Side-chain requirements for a nanobody against nitrogen regulatory protein P-II

The site on nitrogen regulatory protein P-II from Pseudomonadota poses a problem of mixed chemistry: its largely helical surface sets acidic side chains beside aliphatic ones. A binder has to cover the nonpolar patches without leaving the neighbouring carboxylates cut off from both water and polar partners. All structures here are computed, and every binding outcome is inferred from them rather than measured.

Target sequence: MTNSLLIAIVTDEVSDAALAIAEREGIRGATILPASGISQSPLRTFFGLTFQSAMTLLFWIADSDTANRTAQRLNEELDLDSPQQGLALTLTIDQLFGLDLGKAAN

Starting nanobody sequence: QVQLQESGGGLVQPGGSLRLSCAASGFTFRTYIMSWVRQAPGEGREWVSDIVVISGSTFYADSVKGRFTIARDNVKNTLYLLMDSLKSDDTAVYYCARKKIDRGSYGIGFGHWGQGTQVTVSS

In silico complex, binder last:
Amino acid sequence: MTNSLLIAIVTDEVSDAALAIAEREGIRGATILPASGISQSPLRTFFGLTFQSAMTLLFWIADSDTANRTAQRLNEELDLDSPQQGLALTLTIDQLFGLDLGKAAN
Amino acid sequence: QVQLQESGGGLVQPGGSLRLSCAASGFTFRTYIMSWVRQAPGEGREWVSDIVVISGSTFYADSVKGRFTIARDNVKNTLYLLMDSLKSDDTAVYYCARKKIDRGSYGIGFGHWGQGTQVTVSS
């Protein structure tokens, strides 16, 4: 059994939708961190302000098949392919300590 | 300030059709998952359908698949439920709702609801 870390970086407004999508795919529980992004592309405004999107980092741990399927659903349902909408990725976990995924995955 | 107003319910014969509408205001409609939920007399609330507003991806309860169609209009900030081939079992108050995570309790549910619109399917 291979486990993965699923990471999503999305805007705050979309974060509830991202969490709901992961739950639908069978991943319960998430670690949620507030974040902010800095864009290298200048944004001109009449007031001289640079807009930065407020972001949310979402972390899930699941078996790799579930994590990969969920990443694909996030991308598809939230249109992450669009520039500056966000991203999702999975990382294979070599070793996991302190969490019994056999019971947590149930 | 979040407001959801359902309309379009009524009395219809079995096999008939209705289109429900839900006007949304006070929030960024595009970024949410929107839902239809119904409640028959003396029963709990039953999820009917979801739409992920950004992409238009749709999901349906087994009891309504092939008969109901959820849709949205991002210009008018309006959610729709097109109901075809109606059955007496579809009689309920239909609610428009916005899916929301309660971060304090870590529950997924519905943060805001409309007042509901009555659909009655009767001979």

Numbering runs sequentially along each chain and follows no antibody scheme. Each step mutates the running best, initially the starting nanobody, and is compared with it.

The first step changes I to R at position 108 in the binder's CDR3, where the isoleucine rests against target A20 and E23. The binder shows a large loss in predicted affinity, and the mutation is dropped. No reliable pose emerges, possibly because a long, charged side chain suits the small nonpolar surface at A20 poorly, even with a glutamate nearby.

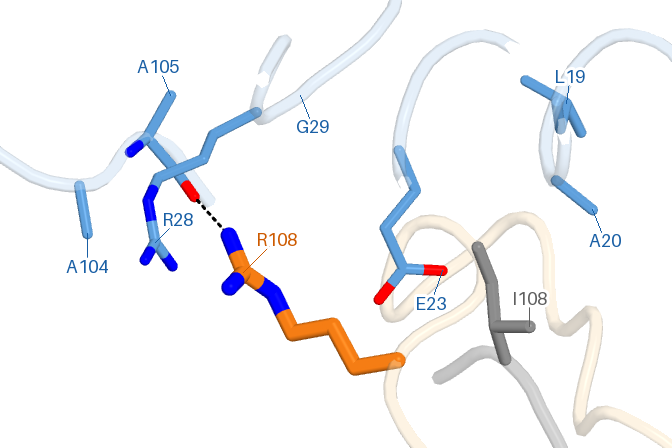
I to R at position 108, with the old side chain in gray, the new one in orange and target residues, including L19, A20 and E23, in blue. In every panel, a dashed line is a polar contact in that particular model; the discussion ignores those that don't recur across predictions.

A mutation of K to F at position 100 replaces a CDR3 lysine that forms a salt bridge with target D16. Predicted affinity is essentially unaltered, so the running best keeps its lysine. The phenylalanine only grazes D16, and binder I101 loses its packing against that residue. The salt bridge from this position therefore seems to contribute little net benefit.

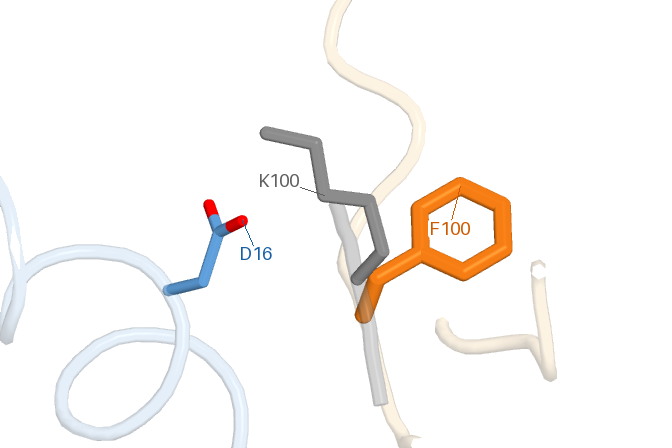
K to F at position 100, beside target D16.

The adjacent CDR3 isoleucine, which lies against target D16 and L19, changes from I to R at position 101. The complex is predicted to form far less readily, and the mutation is rejected. The variant cannot be placed with confidence. Arginine could in principle pair with D16, but it may be too long and polar for the space beside L19.

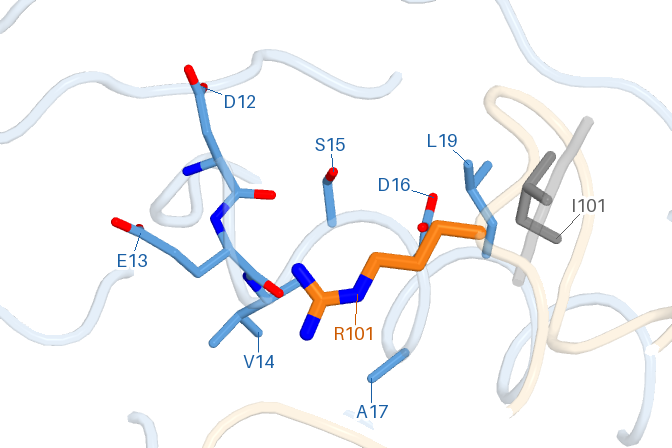
I to R at position 101, laid onto the earlier design's pose near target S15, D16 and L19.

In CDR2, V to I at position 52 enlarges a side chain that touches target E77. Modelled affinity falls steeply relative to the running best, and valine stays. There is no dependable pose to explain this, although such sensitivity to one added carbon suggests a tight fit.

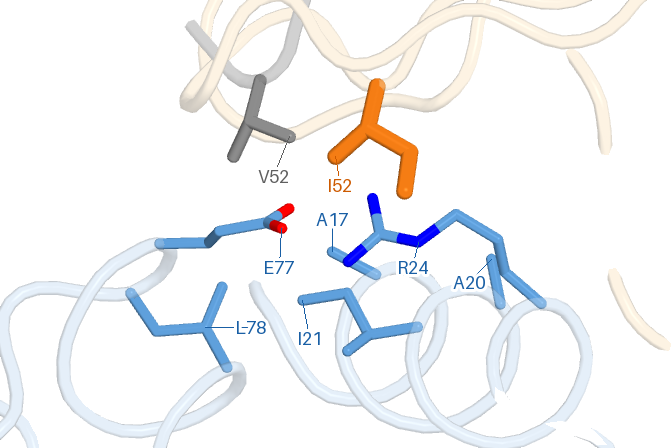
V to I at position 52, with target I21, R24, E77 and L78.

The next step combines I to V at position 101 with Y to G at position 106, both in CDR3. The isoleucine contacts target D16 and L19, while the tyrosine has no lasting target contact. Predicted affinity is improved, and the double mutant becomes the running best. V101 keeps the same partners, and G106 likewise makes no steady contact. The smaller valine may fit more comfortably, or glycine may relax the loop, but neither mutation can be credited separately.

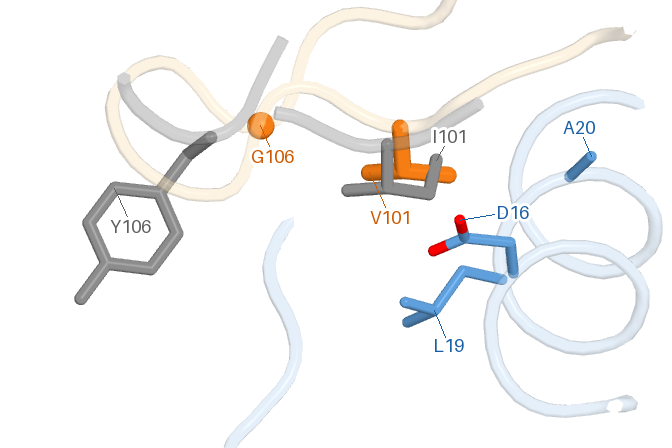
I to V at position 101 and Y to G at position 106, with target D16, L19 and A20.

Another CDR3 step pairs V to H at position 101 with R to K at position 103. The valine sits against target D16 and L19, and the arginine hydrogen bonds to target S15, forms a salt bridge with D16 and touches I32. The complex is expected to form far less readily, and neither mutation is kept. Its geometry is uncertain. The histidine ring may be too bulky, or lysine may fail to reproduce arginine's hydrogen bonding.

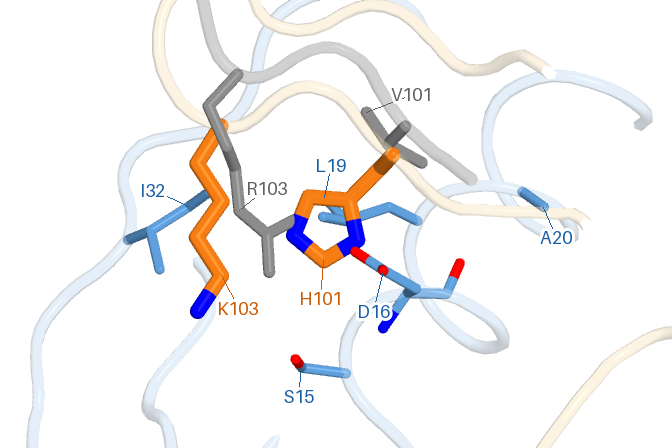
V to H at position 101 and R to K at position 103, laid onto the earlier design's pose near target S15, D16, L19 and I32.

In CDR1, R to D at position 30 reverses the charge of a residue that only brushes target Q85. The binder suffers a large loss in predicted affinity, and arginine is retained. No trustworthy pose results, and the faint original contact does not explain the effect. Repulsion from the acidic site is one possibility.

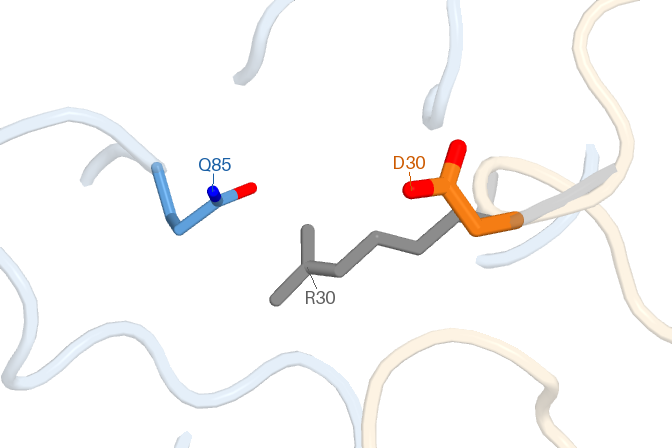
R to D at position 30, beside target Q85.

Also in CDR1, T to Y at position 31 accompanies I to K at position 33. The threonine lies against target E13 and V14, and the isoleucine against target A17. Predicted affinity is severely compromised, and both mutations are discarded. The binder finds no well-defined placement. Crowding by tyrosine or a charge facing nonpolar A17 could be responsible, and this step cannot separate them.

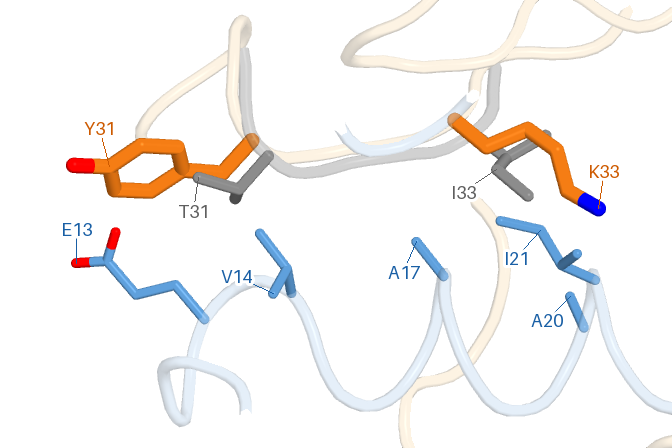
T to Y at position 31 and I to K at position 33, laid onto the earlier design's pose near target E13, V14 and A17.

Between those residues, Y to R at position 32 replaces a tyrosine with no consistent target contact. The complex is predicted to form more readily, and this variant becomes the running best. Binder R32 makes a salt bridge with target D16, so the gain probably comes from bringing a complementary charge within reach of the carboxylate.

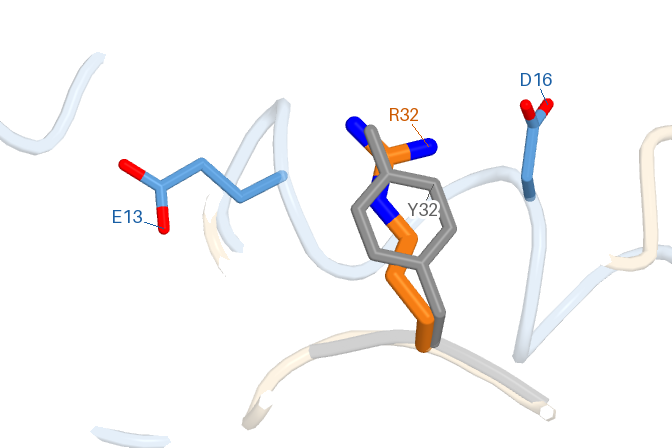
Y to R at position 32, with target E13 and D16.

A mutation of K to E at position 100 reverses the charge of the CDR3 lysine, which by now has only marginal contact with target D16. The binder gains predicted affinity over the running best, and the mutation is carried forward. E100 also scarcely reaches D16, but the backbone of binder V101 now hydrogen bonds to that aspartate. Since like charges repel, the benefit is probably indirect, perhaps through the loop's shape or reduced repulsion among the binder's basic residues.

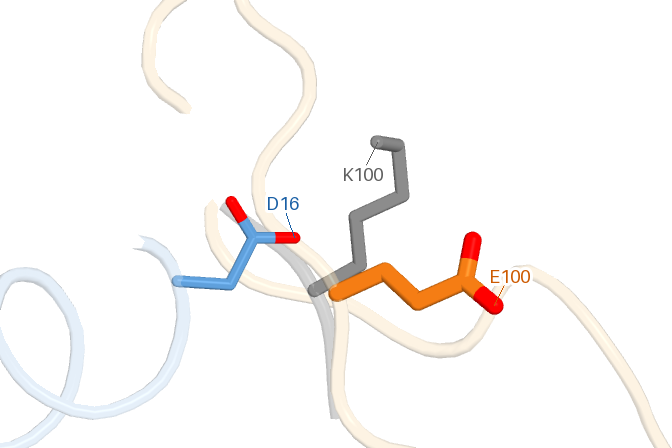
K to E at position 100, beside target D16.

The following step changes R to L at position 32, where the CDR1 arginine pairs with target D16. Computed affinity is heavily compromised, and arginine stays. The variant has no credible pose. Leucine, like the earlier tyrosine, cannot form a salt bridge, which supports a role for positive charge here.

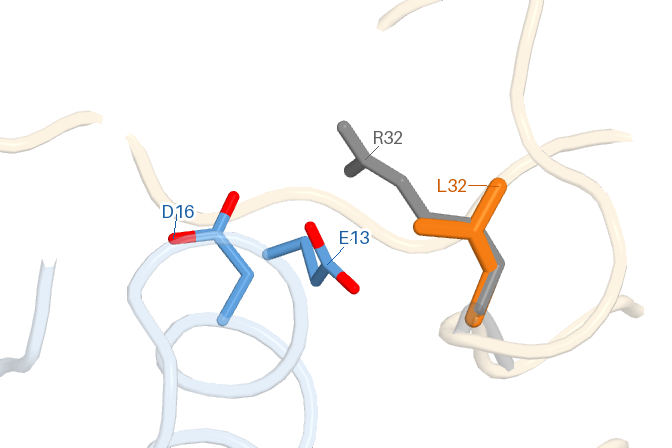
R to L at position 32, with target E13 and D16.

In CDR3, R to Y at position 103 replaces the arginine that hydrogen bonds to target S15 and pairs with D16. The complex is predicted to form less readily, and the mutation is set aside. Tyrosine only skims target D16 and I32, and binder I54 loses contact with target V14. An uncharged ring apparently cannot substitute for the arginine's polar interactions.

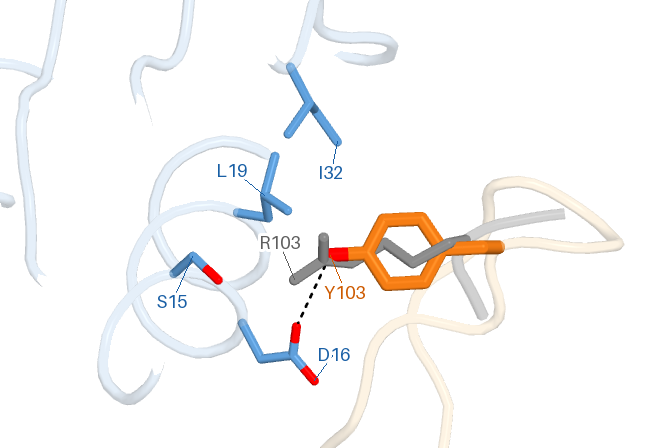
R to Y at position 103, with target S15, D16, L19 and I32.

A mutation of V to K at position 101 alters the residue that nestles against target D16 and L19 and hydrogen bonds to D16 through its backbone. The binder shows a large loss in expected affinity, so valine remains. The pose is unresolved, but together with the arginine and histidine variants, the result suggests that this position needs a compact nonpolar side chain.

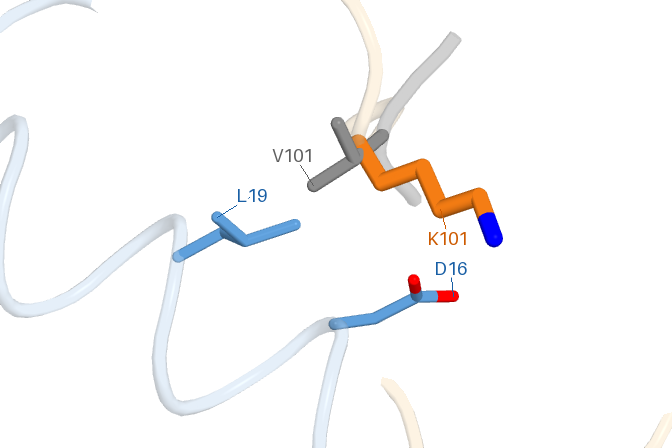
V to K at position 101, with target D16 and L19.

Next, I to N at position 108 places a polar amide where isoleucine covers target A20 and E23. Predicted affinity is compromised, and isoleucine is kept. N108 makes no stable target contact. Binder V101 picks up contact with target A20 and binder R103 with target L19, but the V101 backbone hydrogen bond to D16 disappears. Nonpolar packing at position 108, which arginine would also disturb, may hold the loop in place.

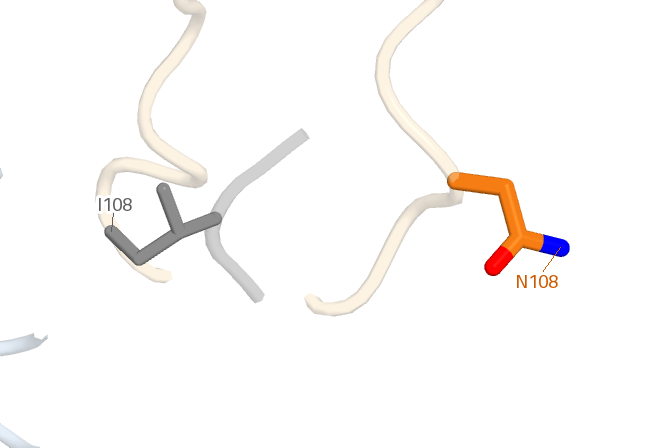
I to N at position 108, with the old binder laid onto the new pose and no target residue close enough to be drawn.

In CDR1, T to R at position 31 replaces a threonine that touches target E13 and V14 and now also hydrogen bonds to the E13 backbone. The complex is expected to form far less readily, and the running best is unchanged. No reliable arrangement is predicted. Like tyrosine in the earlier paired step, arginine may be too large to sit so close to the target backbone.

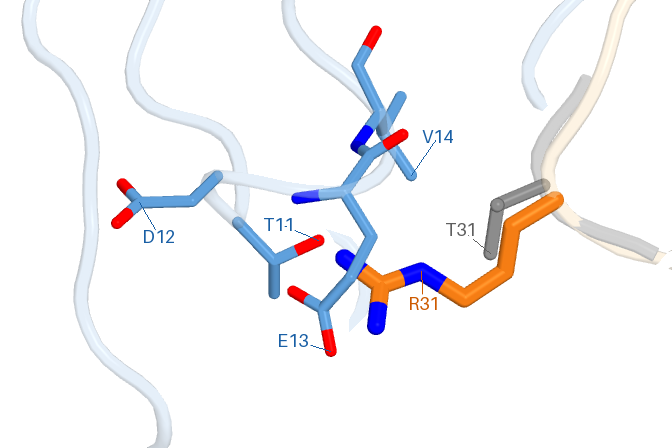
T to R at position 31, laid onto the earlier design's pose near target D12, E13 and V14.

A mutation of V to Y at position 52 puts an aromatic ring where the CDR2 valine meets target E77. Predicted affinity drops sharply, and valine is retained. Tyrosine contacts target I21 and E77 and hydrogen bonds to R24, while binder K99 loses its packing against target A20. The added contacts do not account for the loss, but, as with isoleucine here, extra bulk may disturb how the binder seats.

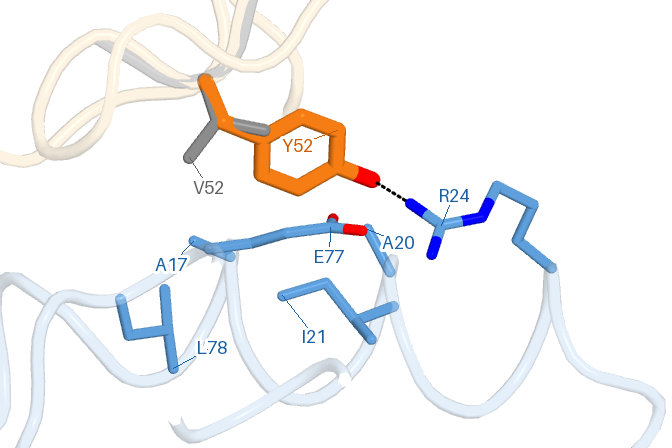
V to Y at position 52, with target A20, I21, R24 and E77.

Elsewhere in CDR2, S to D at position 55 is combined with S to G at position 57. Binder S55 rests on target E77 and hydrogen bonds to its backbone, whereas S57 hardly reaches it. Modelled affinity is severely compromised, and neither mutation is adopted. The pose is too uncertain to assign contacts. Aspartate would lack the serine hydroxyl and could repel E77, although added flexibility from glycine may also contribute.

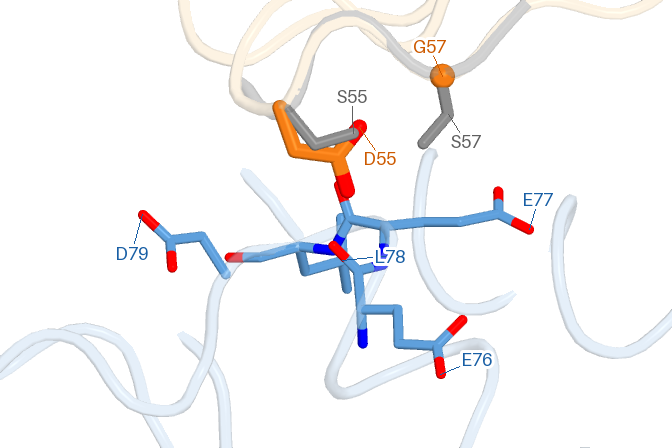
S to D at position 55 and S to G at position 57, laid onto the earlier design's pose near target E76, E77, L78 and D79.

The best design overall carries Y to R at position 32, K to E at position 100, I to V at position 101 and Y to G at position 106. It is predicted to bind far better than the starting nanobody, and its interface is modelled with moderate confidence.

Final sequence: QVQLQESGGGLVQPGGSLRLSCAASGFTFRTRIMSWVRQAPGEGREWVSDIVVISGSTFYADSVKGRFTIARDNVKNTLYLLMDSLKSDDTAVYYCARKEVDRGSGGIGFGHWGQGTQVTVSS

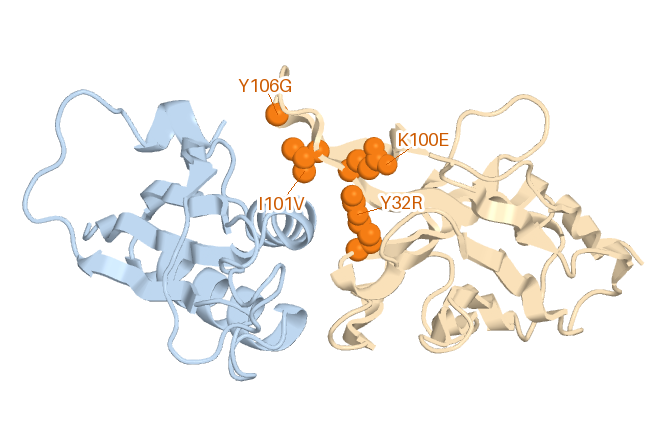
The whole final complex, with the target in pale blue, the binder in pale orange and the side chains that differ from the start as orange spheres.

The predictions favor a binder that surrounds target D16 with arginines at positions 32 and 103 and a backbone hydrogen bond from position 101. They favor aliphatic side chains along the adjoining helix, with valine at 101 against target L19 and isoleucine at 108 against target A20 and E23. Position 100 needs no salt bridge to the target, and glutamate fares best among the residues tried there.

Small side chains appear to suit the close approaches: threonine at 31 by the backbone of target E13, and valine at 52 and, less certainly, serine at 55 by target E77. Binder I33, I54, F59 and K99 supply further packing, though none is tested alone. The predictions argue against added bulk at 31 or 52, aspartate at 30, uncharged replacements at 32 or 103, and polar or charged residues at 101 or 108. Despite the site's acidity, they favor added positive charge only where it can reach a carboxylate without displacing a snugly fitted side chain.